Biochemist: The target is a DUF3630 family protein from Hymenobacter: MQIDFIEPWAAVGGEQASIEEELRRELSSDNALYGINLRALGRRVDCDDVLFETLSENVNFRLALVHLTWSGMAELRLWPSTKLFANTEEFVTQMLMDAQGYNS

The starting binder is an antibody Fv: VH: EVQLQQSGVELVRAGSSVKMSCKASGYTLTDSGMNWVKQRPGQGLEWIGYNVPSYGFIAYNEKFKGKTTLTVDKSSSTAYMQLRSLTSEDSAVYFCARREPMSRSSGDKYWGQGTTLTVSS VL: DIQMTQIPSSLSASLGDRVSISCRASQDIDFKLNWYQQKPDGTIKLLIYFTDHLHSGVPSRFSGSGSGTDYSLTISNLEQEDIATYFCQQYSSYLKTFGGGTKLEIK

A model of the two together, with the target as the first chain:
């Protein structure tokens, strides 16, 4: 899957594995993403929001936006905070909202 | 350990420009963005903008767009803020601050000591 | 712009007291709120990130809470070193905005 990210979003690079490992540490069995195979695609450079793609075909979403805390451990509530998208167009709407006010 | 060392006190005339610096140690500035914050005497904090050279991202608070230019010298790990057309409204302490991405902190963990700017008529 | 209304602007309390500081955002900020401490010498430090996560080395007598538009910082068991001005900051939008600050004094 390819997404043309715009500020403040950028494609993940060498940090992809570290981001994916942290997600696994933060998920508890109560989280909707628990046990789902996910790949990091992009992140906001101004906060710890990360966009993941599901690699599983047996789920009803294609993308998940997650706010990581980098606590290194399972979060006590239904955190990390997540938003699920059925497709790329739903995320693009969110990305355009996040980009509001950026004007280089 | 990361430290941000800001340039010293500036006393300048109205109508001129000033360029202040924020030198980072322990990190290259291209790894994360540098935020700039204004604090007028006895008042709160106001975000000016940030520069993230590794992504080519520069963002300004609309209030500061014609006033401010943010730049980075990667070779010296120094961020700069230039203020132009100075008025007494620009008299303030200016901080640089940066986030440590992918860490146990999503806020600005590192703060410079501040640069005091006094603009005289 | 997301406006942050911080209350009170100043507050005086005794050692050992429990105090709370309120921040209200003009719109939902989805827990994306930090708290900073500015000491009398001007030094600024991060206390709490993402509403209620303590930054490393911050004493457990500091706590944060809130959701939506309403957030608070609580300082229990006040100590002399807590004399400072406290600021909330939202980072939901690119345009980061701070509350007006709360100056805490110990009587």
């Amino acid at each position: 899957m390819q997404i043309d990210f715009i500020e403040p979003w950028a494609a993940v690079g060498g940090e992809q594995a570290s981001i994916e490992e942290e997600l696994r540490r933060e998920l508890s069995s109560d989280n909707a993403l628990y046990g789902i195979n996910l790949r990091a695609l992009g992140r906001r450079v101004d906060c710890d929001d990360v966009l993941f793609e599901t690699l599983s075909e047996n789920v009803n979403f294609r993308l998940a936006l997650v706010h990581l805390t980098w606590s290194g451990m399972a979060e006590l509530r239904l955190w990390p905070s997540t938003k699920l998208f059925a497709n790329t167009e739903e995320f693009v709407t969110q990305m355009l909202m996040d980009a509001q006010g950026y004007n280089s | 350990e990361v430290q941000l060392q800001q340039s010293g006190v500036e006393l300048v005339r109205a109508g001129s420009s000033v360029k202040m610096s924020c030198k980072a140690s322990g990190y290259t500035l291209t790894d994360s963005g540098m935020n700039w914050v204004k604090q007028r005497p006895g008042q709160g904090l106001e975000w000016i903008g940030y520069n993230v050279p590794s992504y080519g991202f520069i963002a300004y608070n609309e209030k500061f767009k014609g006033k401010t230019t943010l730049t980075v010298d990667k070779s010296s790990s120094t961020a700069y803020m230039q203020l132009r057309s100075l008025t007494s409204e620009d008299s303030a302490v200016y901080f640089c601050a940066r986030r440590e991405p992918m860490s146990r902190s999503s806020g600005d963990k590192y703060w410079g000591q501040g640069t005091t700017l006094t603009v005289s008529s | 712009d997301i406006q942050m209304t911080q209350i009170p602007s100043s507050l005086s309390a005794s050692l050992g007291d429990r105090v709370s500081i309120s921040c209200r955002a003009s719109q939902d900020i989805d827990f994306k709120l930090n708290w900073y401490q500015q000491k009398p010498d001007g030094t600024i430090k991060l206390l709490i990130y993402f509403t209620d996560h303590l930054h490393s080395g911050v004493p457990s007598r500091f706590s944060g809470s809130g959701s939506g538009t309403d957030y608070s910082l609580t300082i229990s068991n006040l100590e002399q070193e807590d004399i400072a001005t406290y600021f909330c900051q939202q980072y939901s939008s690119y345009l980061k905005t701070f509350g007006g600050g709360t100056k805490l004094e110990i009587k």

Where do they meet?

Structural biologist: Around target Arg43 to Asp49, flanked by Glu7 to Ala10, His67 to Trp79, and Asp98 to Asn103. Binder residues carry H: or L: for heavy or light chain, target residues have no prefix, and numbering is sequential along each chain. All structures and binding effects here are predictions, so experiments might disagree.

Biochemist: Is L:Ser92→Ala, in CDR-L3, expected to increase affinity?

Structural biologist: No, a decrease is expected. Either residue only grazes Arg44. Elsewhere H:Phe57 loses Trp9, but the local contacts offer no explanation.

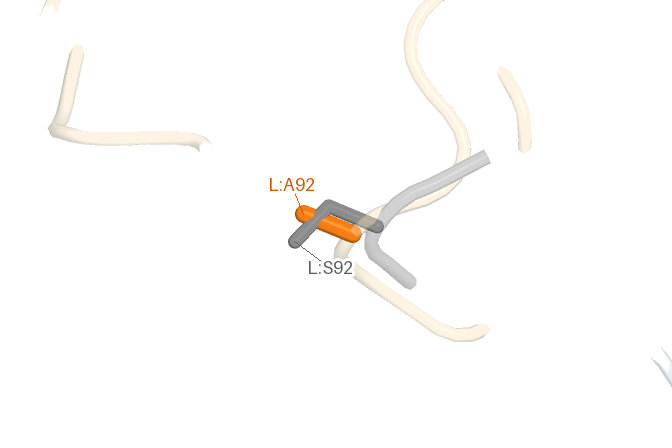
L:Ser92→Ala, with the old side chain gray and the new orange; target residues, blue in close-ups, are too distant to appear. These views use one predicted model apiece and draw its polar contacts as dashes; a bond that most other predictions lack is treated as absent in the text.

Biochemist: How would H:Tyr50→Leu, H:Tyr55→Asn and H:Phe57→Asp in CDR-H2, plus L:Ser93→Asn in CDR-L3, change the interaction?

Structural biologist: They are predicted to weaken it greatly. The three aromatics originally cover Glu7 to Ala10, Val45, Asp46 and Tyr102, while L:Ser93 has no lasting contact. The mutant cannot be placed reliably. Lost aromatic surface is a plausible cause, though no edit can be singled out.

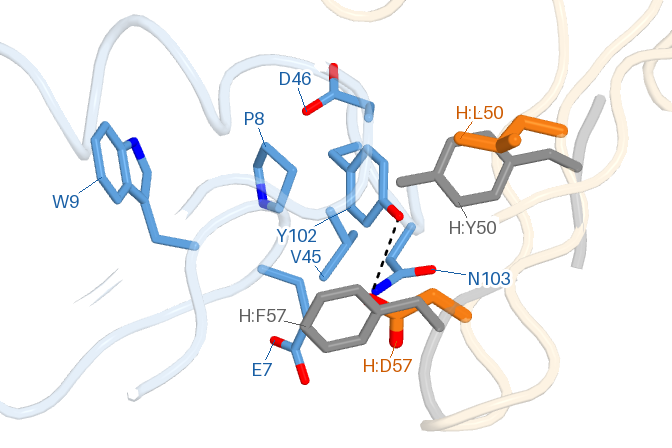
H:Phe57→Asp and H:Tyr50→Leu, with Glu7, Pro8, Val45, Asp46 and Tyr102.

Biochemist: Is the CDR-L3 mutant L:Tyr91→Ser a worse binder than the current lead?

Structural biologist: Yes, it is predicted to be far worse. Tyrosine lies against Cys47 and His67 and hydrogen-bonds to the latter. The mutant's pose is uncertain, but serine is probably too short for either job.

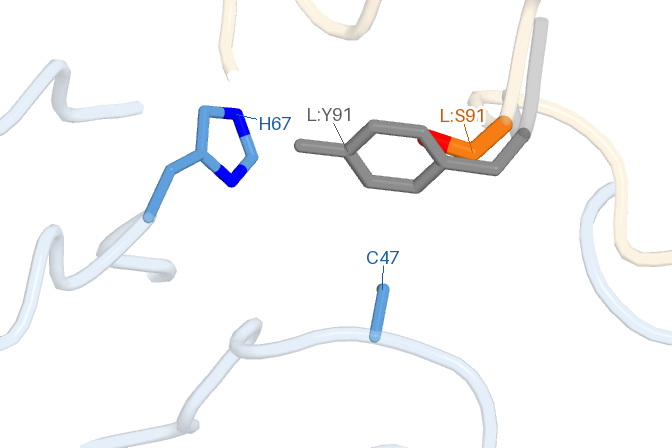
L:Tyr91→Ser, with Cys47 and His67.

Biochemist: Should H:Tyr55→Val, in CDR-H2, raise affinity?

Structural biologist: No, a drop is expected. Tyrosine touches Ala10 and Val45 and hydrogen-bonds to Arg43. No dependable pose emerges for valine, which presumably misses the ring's reach and its hydroxyl.

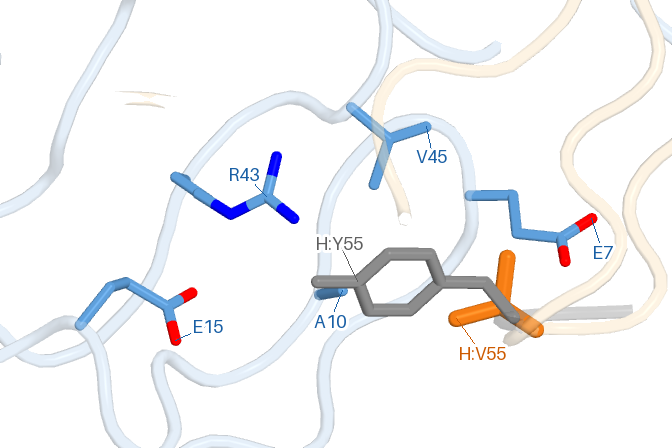
H:Tyr55→Val, with Ala10, Arg43 and Val45.

Biochemist: What would L:Tyr94→Phe, in CDR-L3, do to the interaction?

Structural biologist: It would weaken it, according to the prediction. The ring keeps Gly101 and Tyr102 but loses Gln100 and the hydrogen bond to Gly101's backbone, suggesting the hydroxyl helps in this background.

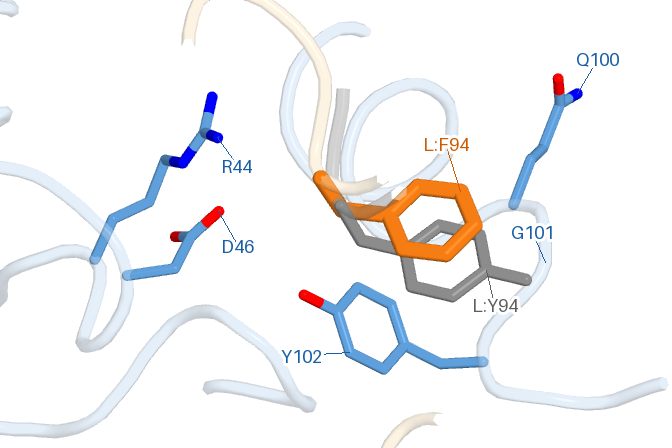
L:Tyr94→Phe, with Gln100, Gly101 and Tyr102.

Biochemist: Does the CDR-H3 mutant H:Arg99→Lys bind less well than the current lead?

Structural biologist: Yes, its predicted binding is much poorer. Although near Arg43, the arginine forms a salt bridge with Asp48, hydrogen-bonds to Val45's backbone and rests on Asp46 and Cys47. Lysine yields no reliable pose. Charge alone seems insufficient without arginine's flat array of hydrogen-bond donors.

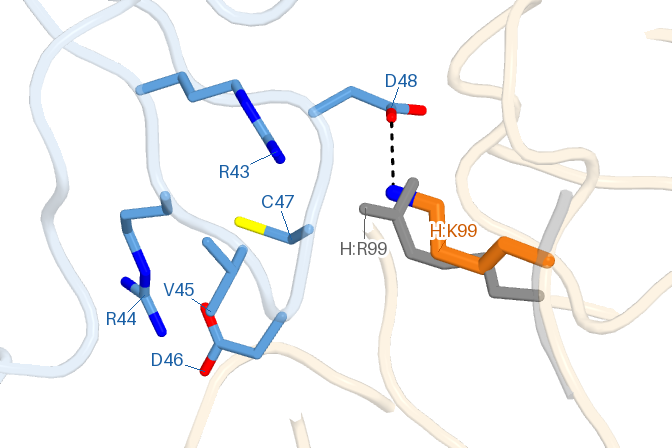
H:Arg99→Lys, with Arg43 through Asp48.

Biochemist: Is H:Met102→Arg, in the same loop, expected to increase affinity?

Structural biologist: No, little change is expected, so methionine stays. It touches Glu15, Ile19 and Trp70. Arginine keeps Trp70 and pairs with Glu15, but loses Ile19 and approaches positive Arg43. These effects, with shifts elsewhere, may cancel.

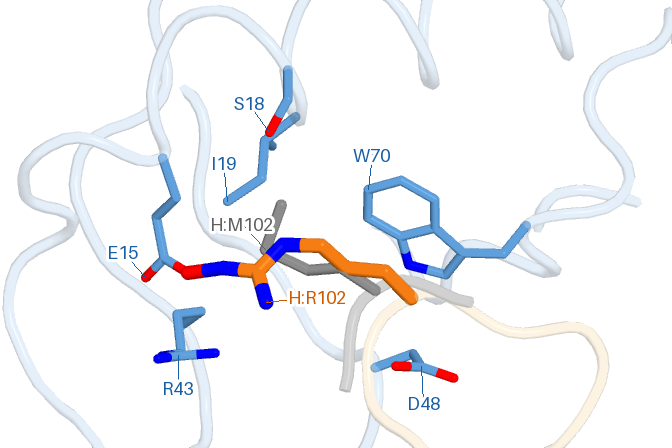
H:Met102→Arg, with Glu15, Ile19, Arg43 and Trp70.

Biochemist: How would L:His53→Leu, in CDR-L2, change the interaction?

Structural biologist: It is predicted to strengthen it, and this mutant becomes the current lead. Leucine keeps Thr69 and trades a hydrogen bond to Glu75 for contact with Trp79, whose indole probably suits a nonpolar neighbour. Among other shifts, L:Asp30 gains a salt bridge with Lys83.

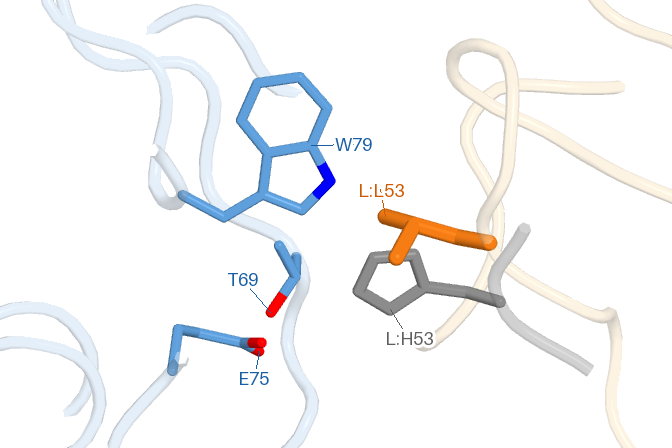
L:His53→Leu, with Thr69, Glu75 and Trp79.

Biochemist: Is a mutant combining H:Arg99→Lys, H:Ser106→Met, L:Asp52→Phe and L:Lys96→Phe, across CDR-H3, L2 and L3, worse than the current lead?

Structural biologist: Yes, far worse in predicted binding, with no trustworthy pose. In the lead, H:Ser106 hydrogen-bonds to Asp48 and His67, L:Asp52 does so to Trp79, and L:Lys96 pairs with Asp46. Nonpolar replacements would forfeit these bonds, though H:Arg99→Lys, damaging alone, might suffice.

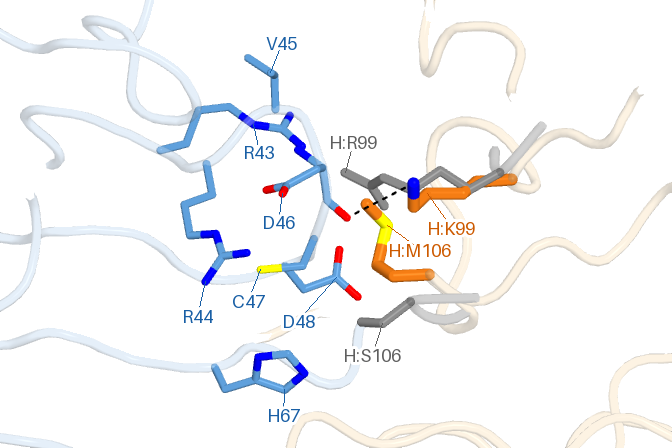
H:Arg99→Lys and H:Ser106→Met, with Arg43 through Asp48 and His67.

Biochemist: Should L:Phe31→Leu, in CDR-L1, increase affinity?

Structural biologist: No, a decrease is expected. Phenylalanine leans on Trp79, whereas leucine finds no stable partner, suggesting the ring matters. The bonds from L:Asp30 to Lys83 and L:Asp52 to Trp79 also disappear.

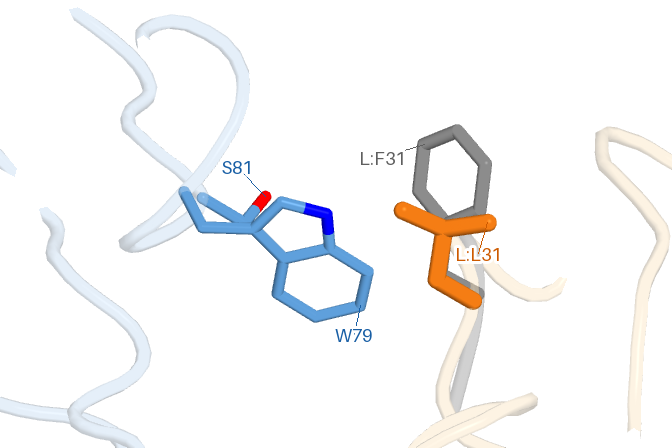
L:Phe31→Leu, with Trp79 and Ser81.

Biochemist: How would the framework edit L:Tyr49→Leu affect the interaction?

Structural biologist: The prediction is that it likely wouldn't, so tyrosine stays. Leucine gives up the hydrogen bond to Thr69's backbone and makes no lasting contact. New backbone bonds from H:Ser105 and H:Ser106 to Asp48 may compensate.

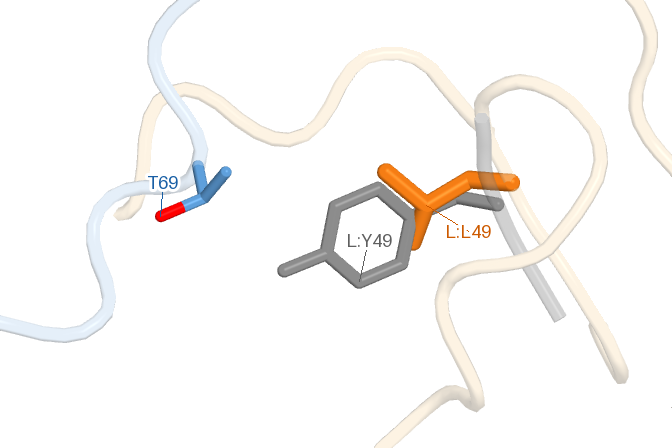
L:Tyr49→Leu, with Thr69.

Biochemist: Is binding poorer with H:Tyr55→Phe, H:Arg104→Asn, L:Tyr91→Leu and L:Tyr94→Arg together?

Structural biologist: Yes, it is predicted to be far poorer than the current lead's, and the pose is unresolved. In the lead, H:Arg104 in CDR-H3 touches Ser71, while the tyrosines engage partners including Arg43, His67 and Tyr102. Losing their hydroxyls and two rings probably hurts, but the effects cannot be separated.

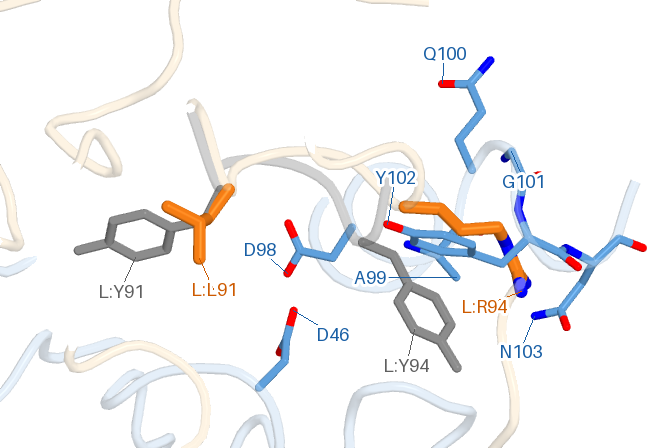
L:Tyr94→Arg and L:Tyr91→Leu laid onto the earlier design's pose, with Asp46 and Asp98 through Asn103.

Biochemist: Is L:Phe50→His, in CDR-L2, expected to raise affinity?

Structural biologist: Yes, an increase is expected, making this the current lead. Histidine keeps His67 and Trp79 but leaves Ser81. Elsewhere L:Phe31 gains Leu78, and H:Ser106 loses its bond to His67. A smaller polar ring may fit better, though the contacts don't clearly explain the gain.

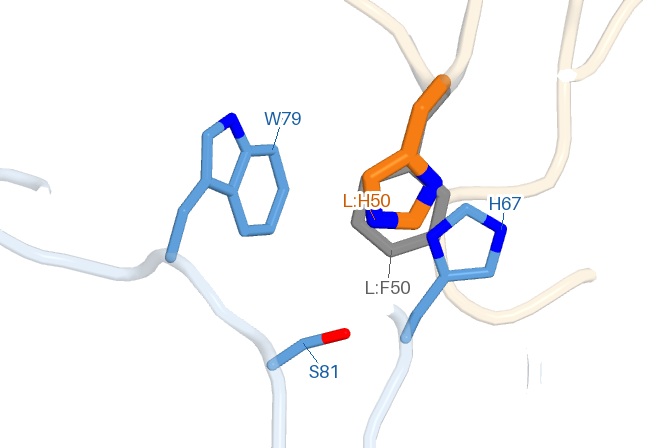
L:Phe50→His, with His67, Trp79 and Ser81.

Biochemist: How would H:Arg104→Pro, L:Tyr49→His, L:Ser92→Asn and L:Tyr94→Phe together change the interaction?

Structural biologist: They are predicted to strengthen it, and all four enter the current lead. H:Pro104 meets Trp70 where arginine met Ser71, L:His49 loses the bond to Thr69, and L:Asn92 retains a backbone bond to Arg44. L:Phe94 loses the bond to Gly101 but spreads over Pro8 and Ala99 to Tyr102, bonding backbone to backbone with Asp98. That edit was unfavorable alone, so either context matters or the others outweigh it.

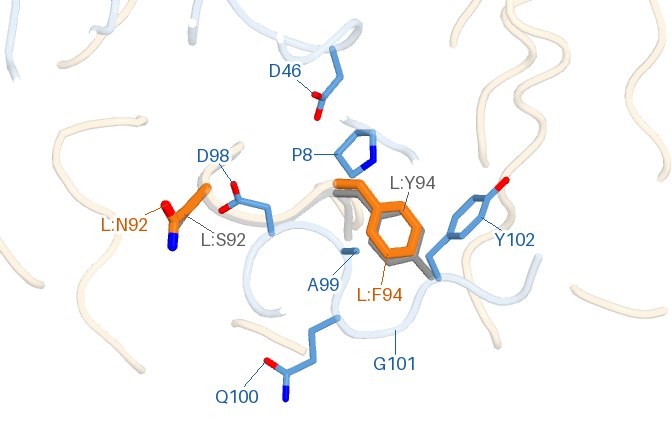
L:Tyr94→Phe and L:Ser92→Asn, with Pro8, Asp46 and Asp98 through Tyr102.

Biochemist: Is the CDR-L2 mutant L:Leu53→Val a worse binder than the current lead?

Structural biologist: Yes, far worse, as modelled. Leucine spans Thr69 and Trp79, while valine holds neither, probably for lack of reach. L:Phe31 also loses Leu78, and H:Ser106 its bond to Asp48.

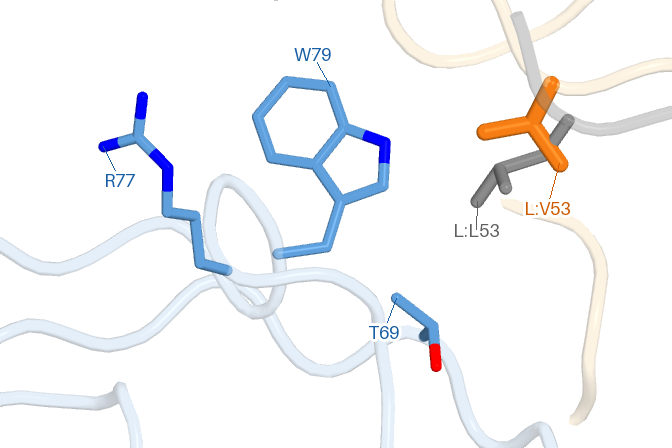
L:Leu53→Val, with Thr69, Arg77 and Trp79.

Biochemist: Should L:Phe31→Ile, in CDR-L1, increase affinity?

Structural biologist: No, a large decrease is expected. Isoleucine keeps Trp79 but loses Leu78, while L:Asp52 loses its hydrogen bond to Trp79 and L:Leu53 its contact there. Taken with the leucine mutant, this suggests the flat ring organizes the patch.

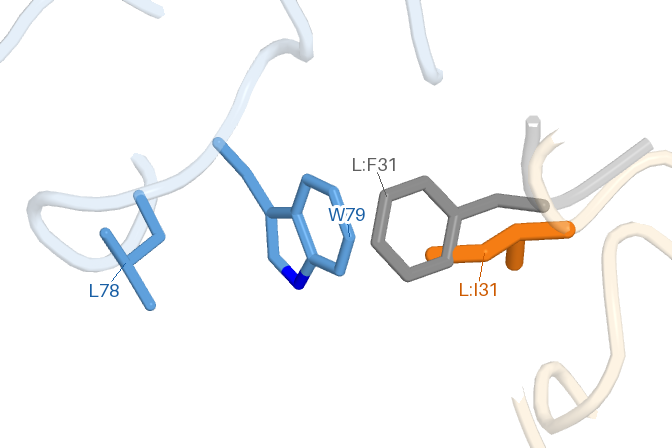
L:Phe31→Ile, with Leu78 and Trp79.

Biochemist: Which design is best overall?

Structural biologist: The one carrying H:Arg104→Pro, L:Tyr49→His, L:Phe50→His, L:His53→Leu, L:Ser92→Asn and L:Tyr94→Phe. It has a confidently modelled interface and is predicted to bind far better than the start: VH: EVQLQQSGVELVRAGSSVKMSCKASGYTLTDSGMNWVKQRPGQGLEWIGYNVPSYGFIAYNEKFKGKTTLTVDKSSSTAYMQLRSLTSEDSAVYFCARREPMSPSSGDKYWGQGTTLTVSS VL: DIQMTQIPSSLSASLGDRVSISCRASQDIDFKLNWYQQKPDGTIKLLIHHTDLLHSGVPSRFSGSGSGTDYSLTISNLEQEDIATYFCQQYNSFLKTFGGGTKLEIK

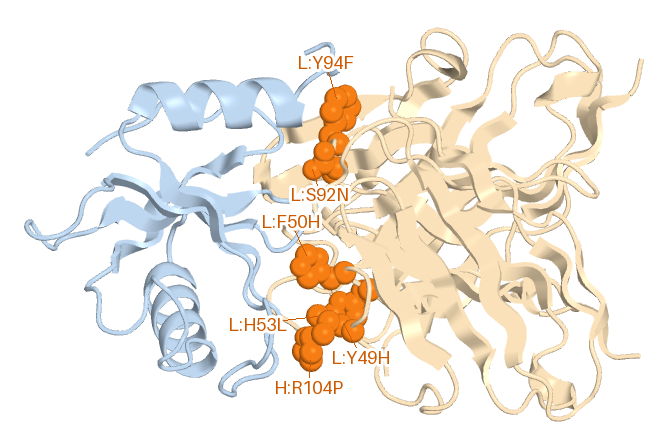
The final complex, target pale blue and binder pale orange, with side chains that differ from the start as orange spheres.

Biochemist: So what does this target want from a binder?

Structural biologist: At the acidic centre, the predictions favor H:Arg99 against Asp48 and the adjoining backbone, with L:Lys96 and L:Lys32 pairing with Asp46 and Asp49. They favor tyrosines that both pack and hydrogen-bond, namely H:Tyr55 and L:Tyr91, and aromatic cover from H:Phe57 and L:Phe94 near Pro8. Around Trp79, they prefer the ring of L:Phe31, the compact L:His50 and the nonpolar reach of L:Leu53. H:Met102 and L:Tyr49 of the starting design tolerate some change. The edits to avoid, on these predictions, are lysine for H:Arg99, small or aliphatic replacements for the key aromatics, and shortening L:Leu53.